# Mutating a minibinder against an Ig-like domain-containing protein

The target is an Ig-like domain-containing protein from Microgastrinae.

Target sequence: MITAPVITDFVGSMLVSQDSTVVLPCLAQGEPKPKIIWQSFNGTITHKMNPRYEILSNGDLLISSLKWEDMGGYICIARSKLGEDRQSTFIYPVQNSRLT

Starting binder sequence: RIEFVIYEANNEELKKVLEIHDLMFQIYEAVKYNGKSDSSDKEIEKLSKELLKFLSDDELEAFFKFLKFLEENPPAAKSFRKFRSLIKEELEQ

This is the structural model for those sequences.
Amino acid sequence: MITAPVITDFVGSMLVSQDSTVVLPCLAQGEPKPKIIWQSFNGTITHKMNPRYEILSNGDLLISSLKWEDMGGYICIARSKLGEDRQSTFIYPVQNSRLT
Amino acid sequence: RIEFVIYEANNEELKKVLEIHDLMFQIYEAVKYNGKSDSSDKEIEKLSKELLKFLSDDELEAFFKFLKFLEENPPAAKSFRKFRSLIKEELEQ
């Protein structure tokens, strides 16, 4: 049975310490299986454009060494020939109240 | 569906986040509802100066690009607005 893409797993908002690594989940259902694309306010996310960003083999977005510049909304787009679905994760990078 | 994830933030960090977010939200509202008036422009300038106590110029510029993103993406705008209440709930423990 052919079905349009539906994103079933994602996080609405995340509060994450700067300098940490965060993984934004995006799981989609559909037949044929949807492709996962990520976008930010700077456009489509690729590892080549920014090495701190990596789309994992399962479609999740990994952001390493989180910085304030990463604050914002990240759109997961699940796309197939039957259409697309979109969901957004808001990330707020917080200043780490560090100890030593 | 997970609405909110907090990654090891203490109450002092949460209060600072709420202060910064509140300034950002006030700018968001000023841009959205009154972006064409002289009084709105003055309010945005005042709030931007307050934000610069916490942010660099480049970080403030990134925030304004983010505001444009919100305009194009209603679900993201909803999450941005909800964030304040989620932080307040955590502070009330």

Nothing here is measured; every structure and outcome is a computed prediction.

## Variant 1

The binder mutations Glu59Tyr, Asn73Gln and Ala76Gln together rank far lower than the starting design. Originally, Glu59 in helix 3 rests against target Trp68, loop residue Asn73 meets target Ile75, and Ala76 in helix 4 grazes target Ser88. Each replacement is larger, so crowding is plausible, but the variant has no reliable bound model to check.

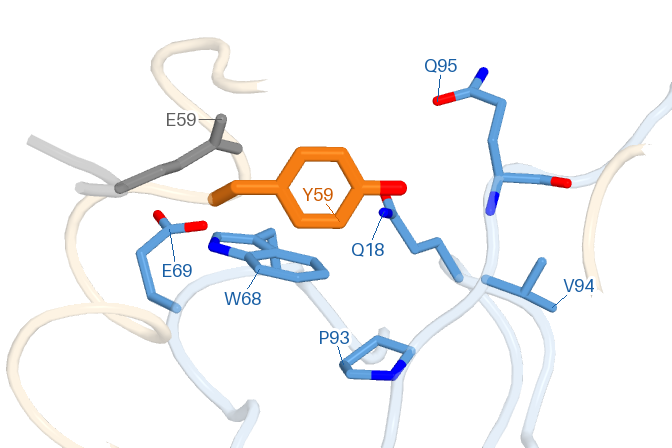
Glu59Tyr, overlaid on the earlier pose near target Trp68, Glu69 and Gln95, with the old side chain gray, the new one orange and target residues blue. The close-ups each come from a single predicted structure, whose polar contacts are dashed; only those that persist from model to model count as bonds in the text.

## Variant 2

With Val17Leu, Met24Gln, Phe69Leu and Phe80Tyr, predicted affinity decreases sharply. In the starting binder's helix 1, Val17 fits among target Leu15, Tyr92 and Val94, and Met24 meets target Trp68 and Tyr92. Binder Phe69 covers target Ser40, Phe41, Gly73 and Ile75, while Phe80 touches target Phe90. Reshaping these largely nonpolar contacts and adding polar groups may spoil the fit, though the new arrangement is uncertain.

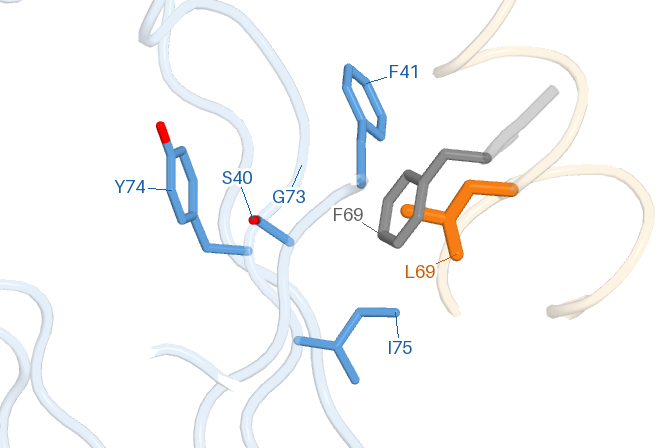
Phe69Leu beside target Ser40, Phe41, Gly73 and Ile75.

## Variant 3

Phe4Val, Leu55Gln and Phe83Met are jointly predicted to be very damaging. Phe4 in the binder's strand lies over target Ser13 and Leu15, loop residue Leu55 contacts target Trp68, and Phe83 in helix 4 sits against target Leu15, Phe90 and Tyr92. The variant cannot be placed confidently. Losing aromatic cover around target Leu15 is one possible cause, and a polar amide beside its Trp68 is another.

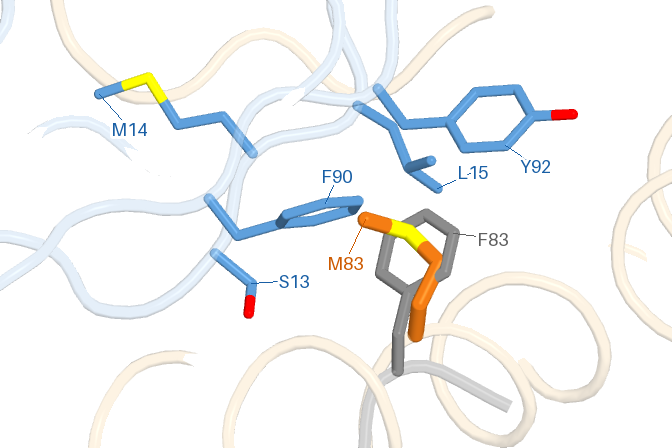
Phe83Met near target Leu15, Phe90 and Tyr92.

## Variant 4

Combining Ile2Val, Val17Ala and Phe83Lys is expected to reduce affinity greatly. Binder Ile2 normally pairs its backbone with target Phe10 and Gly12 and leans on target Val11. Binder Val17 and Phe83 share the hydrophobic patch at target Leu15 and Tyr92, where alanine could leave a gap and lysine could bury a charge. No dependable pose emerges to confirm either idea.

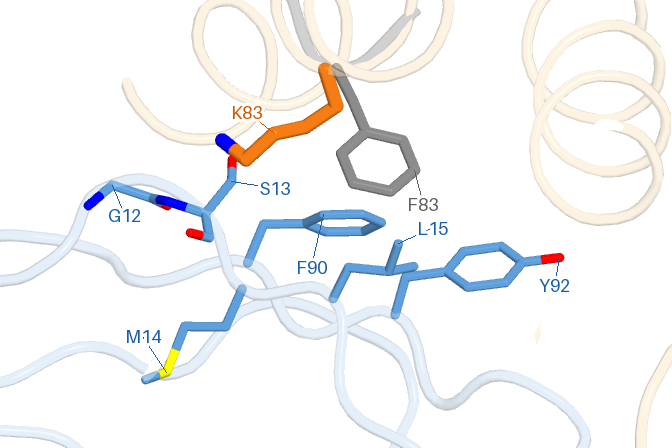
Phe83Lys, superimposed on the earlier pose, with target Leu15, Phe90 and Tyr92.

## Variant 5

Glu3Asn is predicted to be tolerated, ranking about level with the starting design. Either residue in this binder loop makes a main-chain hydrogen bond to the backbone of target Ser13, which probably explains why the side chain's charge matters little. The mutation is not kept.

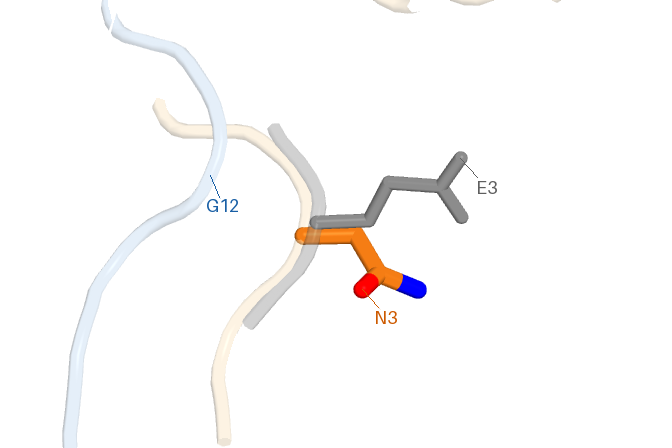
Glu3Asn next to target Gly12.

## Variant 6

A binder carrying Asn10Phe, Leu55Gln and Phe69Leu is predicted to bind far more weakly. Loop residue Asn10 has no persistent target contact, whereas Leu55 meets target Trp68 and Phe69 spans the patch around target Phe41 and Ile75. No trustworthy complex results. Leu55Gln and Phe69Leu each appear in an earlier poor variant, which makes them suspects, but neither is isolated.

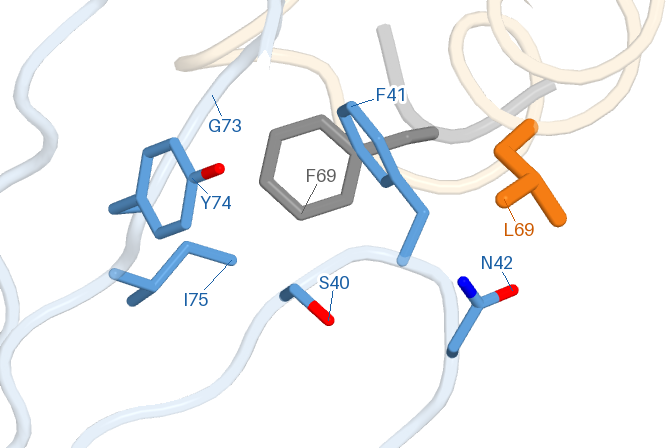
Phe69Leu with target Ser40, Phe41, Asn42 and Ile75.

## Variant 7

Tyr7Lys leaves predicted affinity essentially unchanged. Just past the binder's strand, lysine preserves both the backbone pairing with target Leu15 and the contact with target Val16. Its long aliphatic stem may stand in for the ring. The starting design remains the best so far.

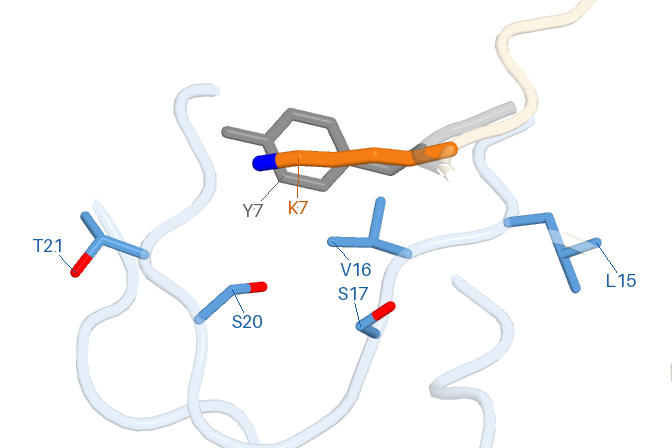
Tyr7Lys alongside target Leu15, Val16 and Ser17.

## Variant 8

With Val5Ile, Ala9Val, Lys16Glu and Ser79Arg, predicted affinity increases. In the binder's strand, Ile5 keeps valine's contact with target Val11 and its backbone bonds to target Ser13 and Leu15, and also reaches target Met14. Loop residue Ala9 only brushes target Leu15, whereas Val9 settles against it and target Val94.

In helix 4, Ser79 skims target Gly12, Ser13 and Phe90; the longer Arg79 lies along target Gly12, Ser88 and Phe90 and hydrogen-bonds to the Ser88 backbone. Glu16 in helix 1 gains just a glancing contact with target Gln95. Better filling of the interface is a likely explanation, though the credit cannot be divided. All four mutations carry forward in the best design so far.

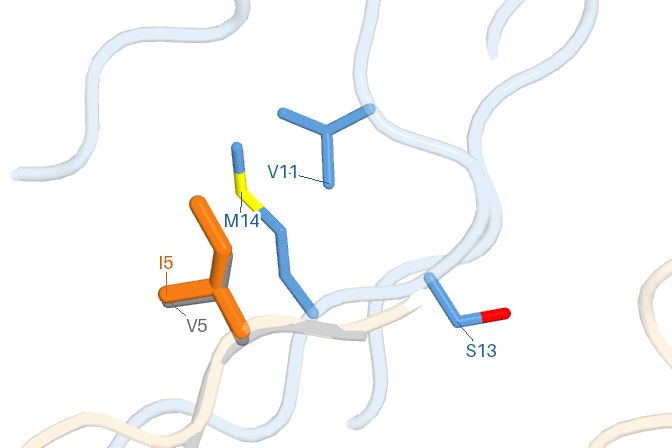
Val5Ile among target Val11, Ser13 and Met14.

## Variant 9

Phe63Val ranks far lower than the best design so far. Binder Phe63, in helix 3, presses against target Met71, and with valine there is no longer a convincing pose. Here a single mutation is responsible. Valine may be too short to reach the methionine, and its branched side chain may also destabilize the helix.

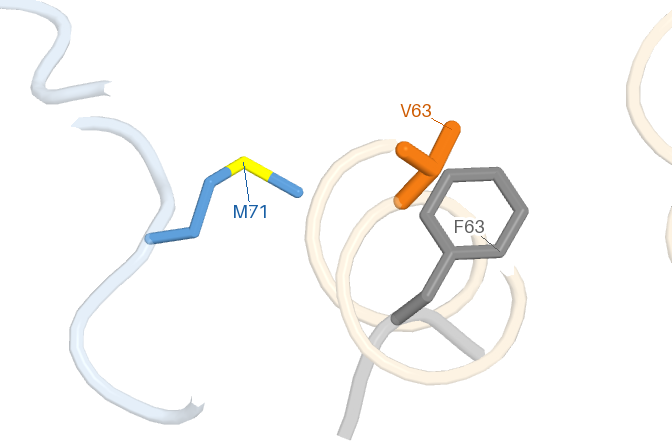
Phe63Val opposite target Met71.

## Variant 10

Ile5Phe is predicted to be tolerated, without a clear gain. The binder's strand still pairs with target Ser13 and Leu15, and the ring touches target Met14, but the contact with target Val11 goes. With its backbone anchored, this position seems to accept different hydrophobic shapes. Ile5 stays.

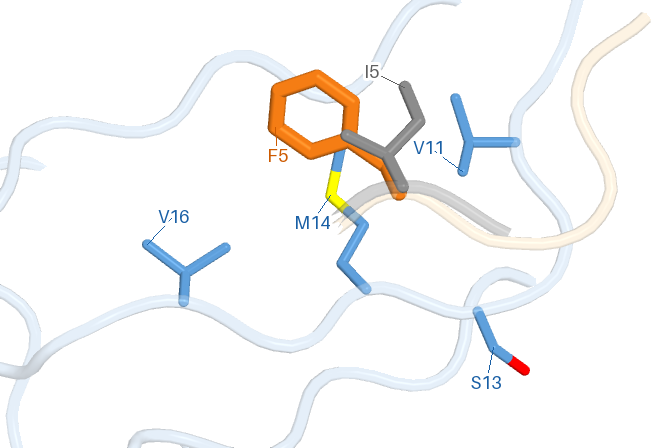
Ile5Phe near target Val11, Ser13, Met14 and Val16.

## Variant 11

Tyr7Phe ranks about the same as the best design so far. Phenylalanine retains the backbone bond to target Leu15 and the contact with target Val16, while binder Glu13 newly meets target Val94. As with lysine here, the tyrosine hydroxyl appears dispensable. The mutation is not adopted.

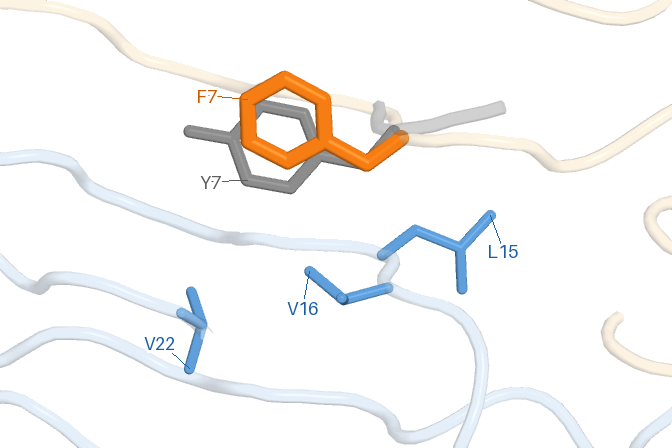
Tyr7Phe beside target Leu15, Val16 and Val22.

## Variant 12

Together, Tyr7Phe, Val17Leu, Leu55Tyr and Lys65Ile are expected to reduce affinity severely. Tyr7Phe is neutral alone, so suspicion falls on the others. Binder Val17 occupies the patch of target Leu15, Tyr92 and Val94, Leu55 adjoins target Trp68, and Lys65 in helix 3 rests on target Phe41. Added bulk or branching may fit poorly, but the modelled placement is too uncertain to say where.

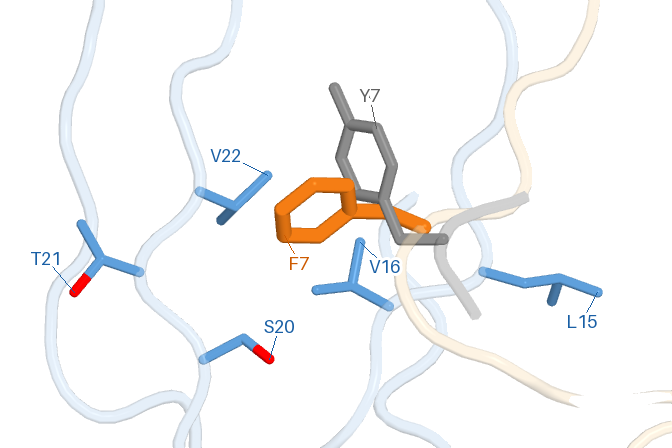
Tyr7Phe with target Leu15, Val16, Ser20 and Val22.

## Variant 13

Predicted affinity decreases steeply under the combination of Arg1Glu, Phe4Tyr, Val17Met and Glu59Tyr. In the best design so far, binder Glu59 contacts target Trp68, hydrogen-bonds to target Gln95 and forms a salt bridge with target Arg98, which tyrosine could not maintain. Binder Phe4 and Val17 both touch target Leu15, while Arg1 hardly engages. Lost charge pairing or crowding could contribute, though no reliable pose distinguishes them.

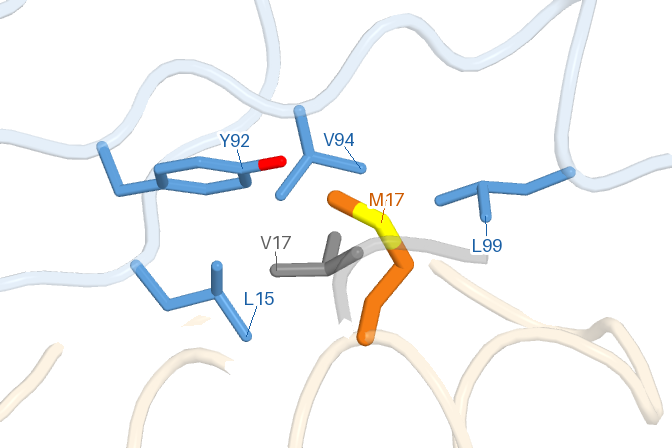
Val17Met among target Leu15, Tyr92 and Val94.

## Variant 14

Arg1Ser is predicted to be advantageous. At the binder's N-terminus, arginine only grazes target Thr8 and Phe10. Serine hydrogen-bonds to the backbone of that threonine and nestles against the phenylalanine, suggesting that a small polar residue lets the terminus lie closer. Ser1 becomes part of the best design so far.

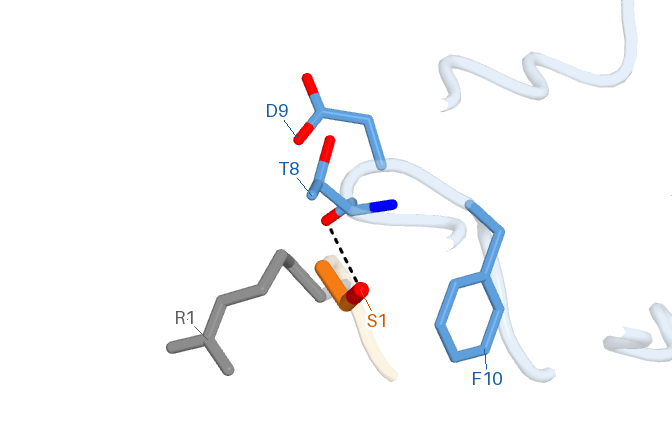
Arg1Ser next to target Thr8, Asp9 and Phe10.

## Variant 15

The variant with Ser1His, Glu3Asp and Ile20Val is predicted to bind more weakly. Binder His1 still touches target Phe10 but loses the hydrogen bond to target Thr8. Asp3 keeps the backbone pairing with target Ser13. In helix 1, Val20 contacts target Tyr92, where isoleucine only brushes it and target Trp68. The lost terminal bond is a plausible cause, although it is not tested separately. None of these mutations is kept.

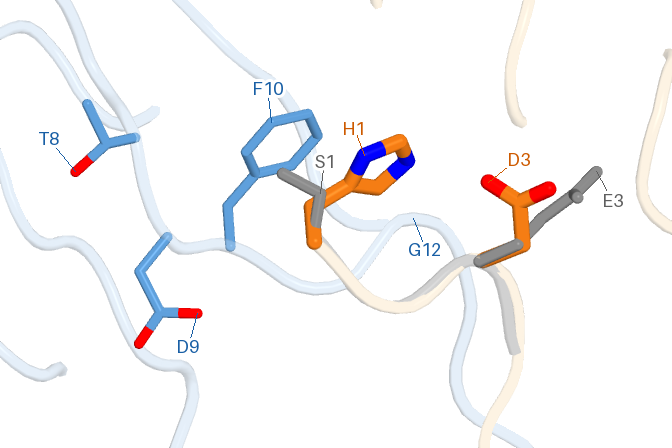
Ser1His and Glu3Asp along target Thr8, Asp9, Phe10 and Gly12.

## Variant 16

Phe4Leu, Ile20Thr, Phe80Lys and Leu86Val rank far lower as a set. They remove the binder's rings from target Ser13 and Leu15 (position 4) and from target Phe90 (position 80), where a charged lysine is probably unwelcome. Binder Ile20 and Leu86 scarcely reach the target but may support the binder's own fold. Without a credible pose, these explanations remain tentative.

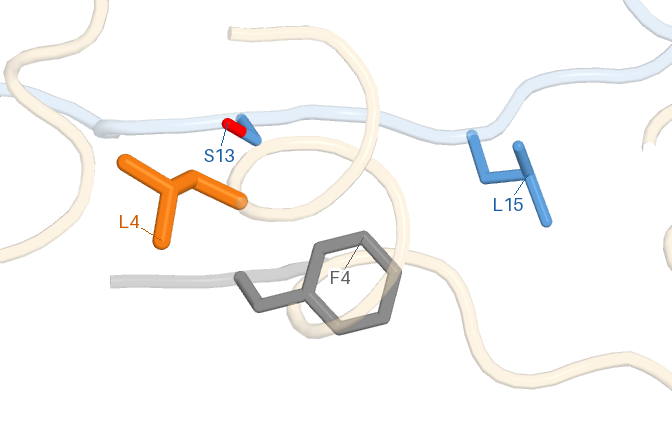
Phe4Leu, overlaid on the earlier pose, beside target Ser13 and Leu15.

## Variant 17

Combining Glu8Pro, His21Leu and Pro75Gln is expected to enhance affinity greatly. In binder helix 1, His21 has no lasting target contact, but Leu21 meets target Tyr92. In helix 4, Pro75 barely reaches target Ser88, whereas Gln75 lies against target Gln87 and Ser88, hydrogen-bonding to the former and to the backbone of the latter. Loop residue Pro8 gives up glutamate's hydrogen bonds to target Ser17 and Ser20.

Elsewhere, binder Tyr7 gains contact with target Ser17, and Met24 leaves target Tyr92. Binder Glu59 loses its hydrogen bonds to target Trp68 and Gln95 and moves against the like-charged target Glu69. The new contacts, perhaps helped by a stiffer loop, apparently outweigh these costs, though no single mutation can be credited. All three enter the best design so far.

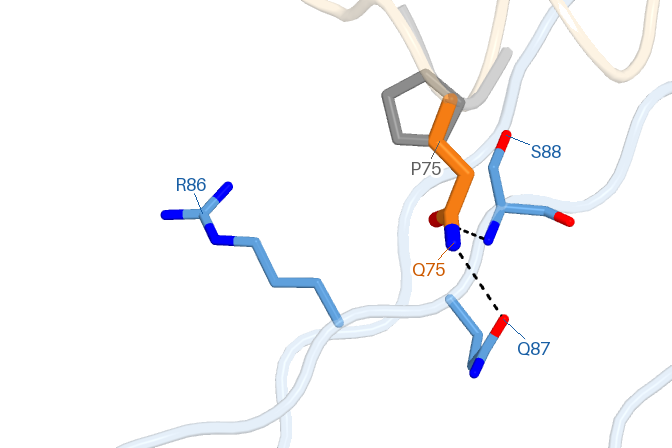
Pro75Gln near target Arg86, Gln87 and Ser88.

## Variant 18

Leu55Val, Phe69Asp and Gln75Leu are together predicted to be highly damaging. Binder Val55 still touches target Trp68. Asp69 retains only target Phe41, losing target Ser40, Gly73 and Ile75. Leu75 stays against target Gln87 but loses glutamine's hydrogen bonds and the contact with target Ser88. Placing charge on a largely nonpolar patch while removing polar bonds nearby probably explains the decline. Binder Glu59 regains its backbone bond to target Trp68 and Asn73 picks up target Phe41, evidently without compensating.

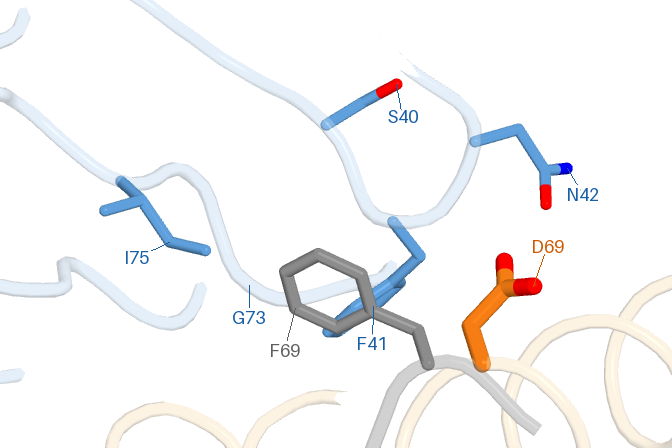
Phe69Asp facing target Ser40, Phe41, Gly73 and Ile75.

## The resulting design

Variant 17 is the best overall and ranks far higher than the start, with a confidently predicted interface. It carries Arg1Ser, Val5Ile, Glu8Pro, Ala9Val, Lys16Glu, His21Leu, Pro75Gln and Ser79Arg.

Final binder sequence: SIEFIIYPVNNEELKEVLEILDLMFQIYEAVKYNGKSDSSDKEIEKLSKELLKFLSDDELEAFFKFLKFLEENPQAAKRFRKFRSLIKEELEQ

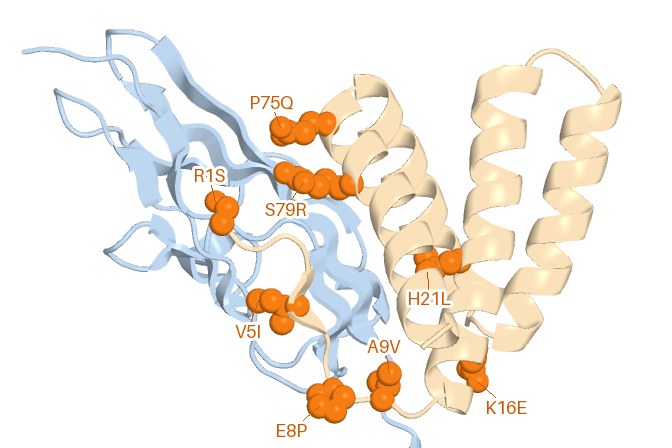
The final complex, with the target pale blue, the binder pale orange and the side chains that differ from the start as orange spheres.

## What this target wants from a binder

The predictions favor an N-terminal binder segment whose backbone pairs with target Phe10, Gly12, Ser13 and Leu15. Side chains have some freedom here: position 3 accepts asparagine, position 5 isoleucine or phenylalanine, and position 7 lysine or phenylalanine. Serine is preferred to arginine at position 1, where it can bond to the target backbone.

They also favor hydrophobic cover over the target's Leu15, Phe90 and Tyr92 patch, supplied by binder Phe4, Val9, Val17, Leu21, Phe80 and Phe83. Binder Met24, Leu55, Phe63 and Phe66 cover the region of target Trp68 and Met71, and Phe69 spans target Phe41 and Ile75. Target Gln87 and Ser88 appear to suit long hydrogen-bonding side chains, such as binder Gln75 and Arg79.

The clearest change to avoid is shrinking binder Phe63 to valine. The predictions also disfavor replacing Val17, putting charge in place of Phe69, Phe80 or Phe83, and stripping the hydrogen bonds from Gln75, though that evidence comes from combined mutations. Overall, they favor keeping the central aromatic residues and adding well-matched contacts around them.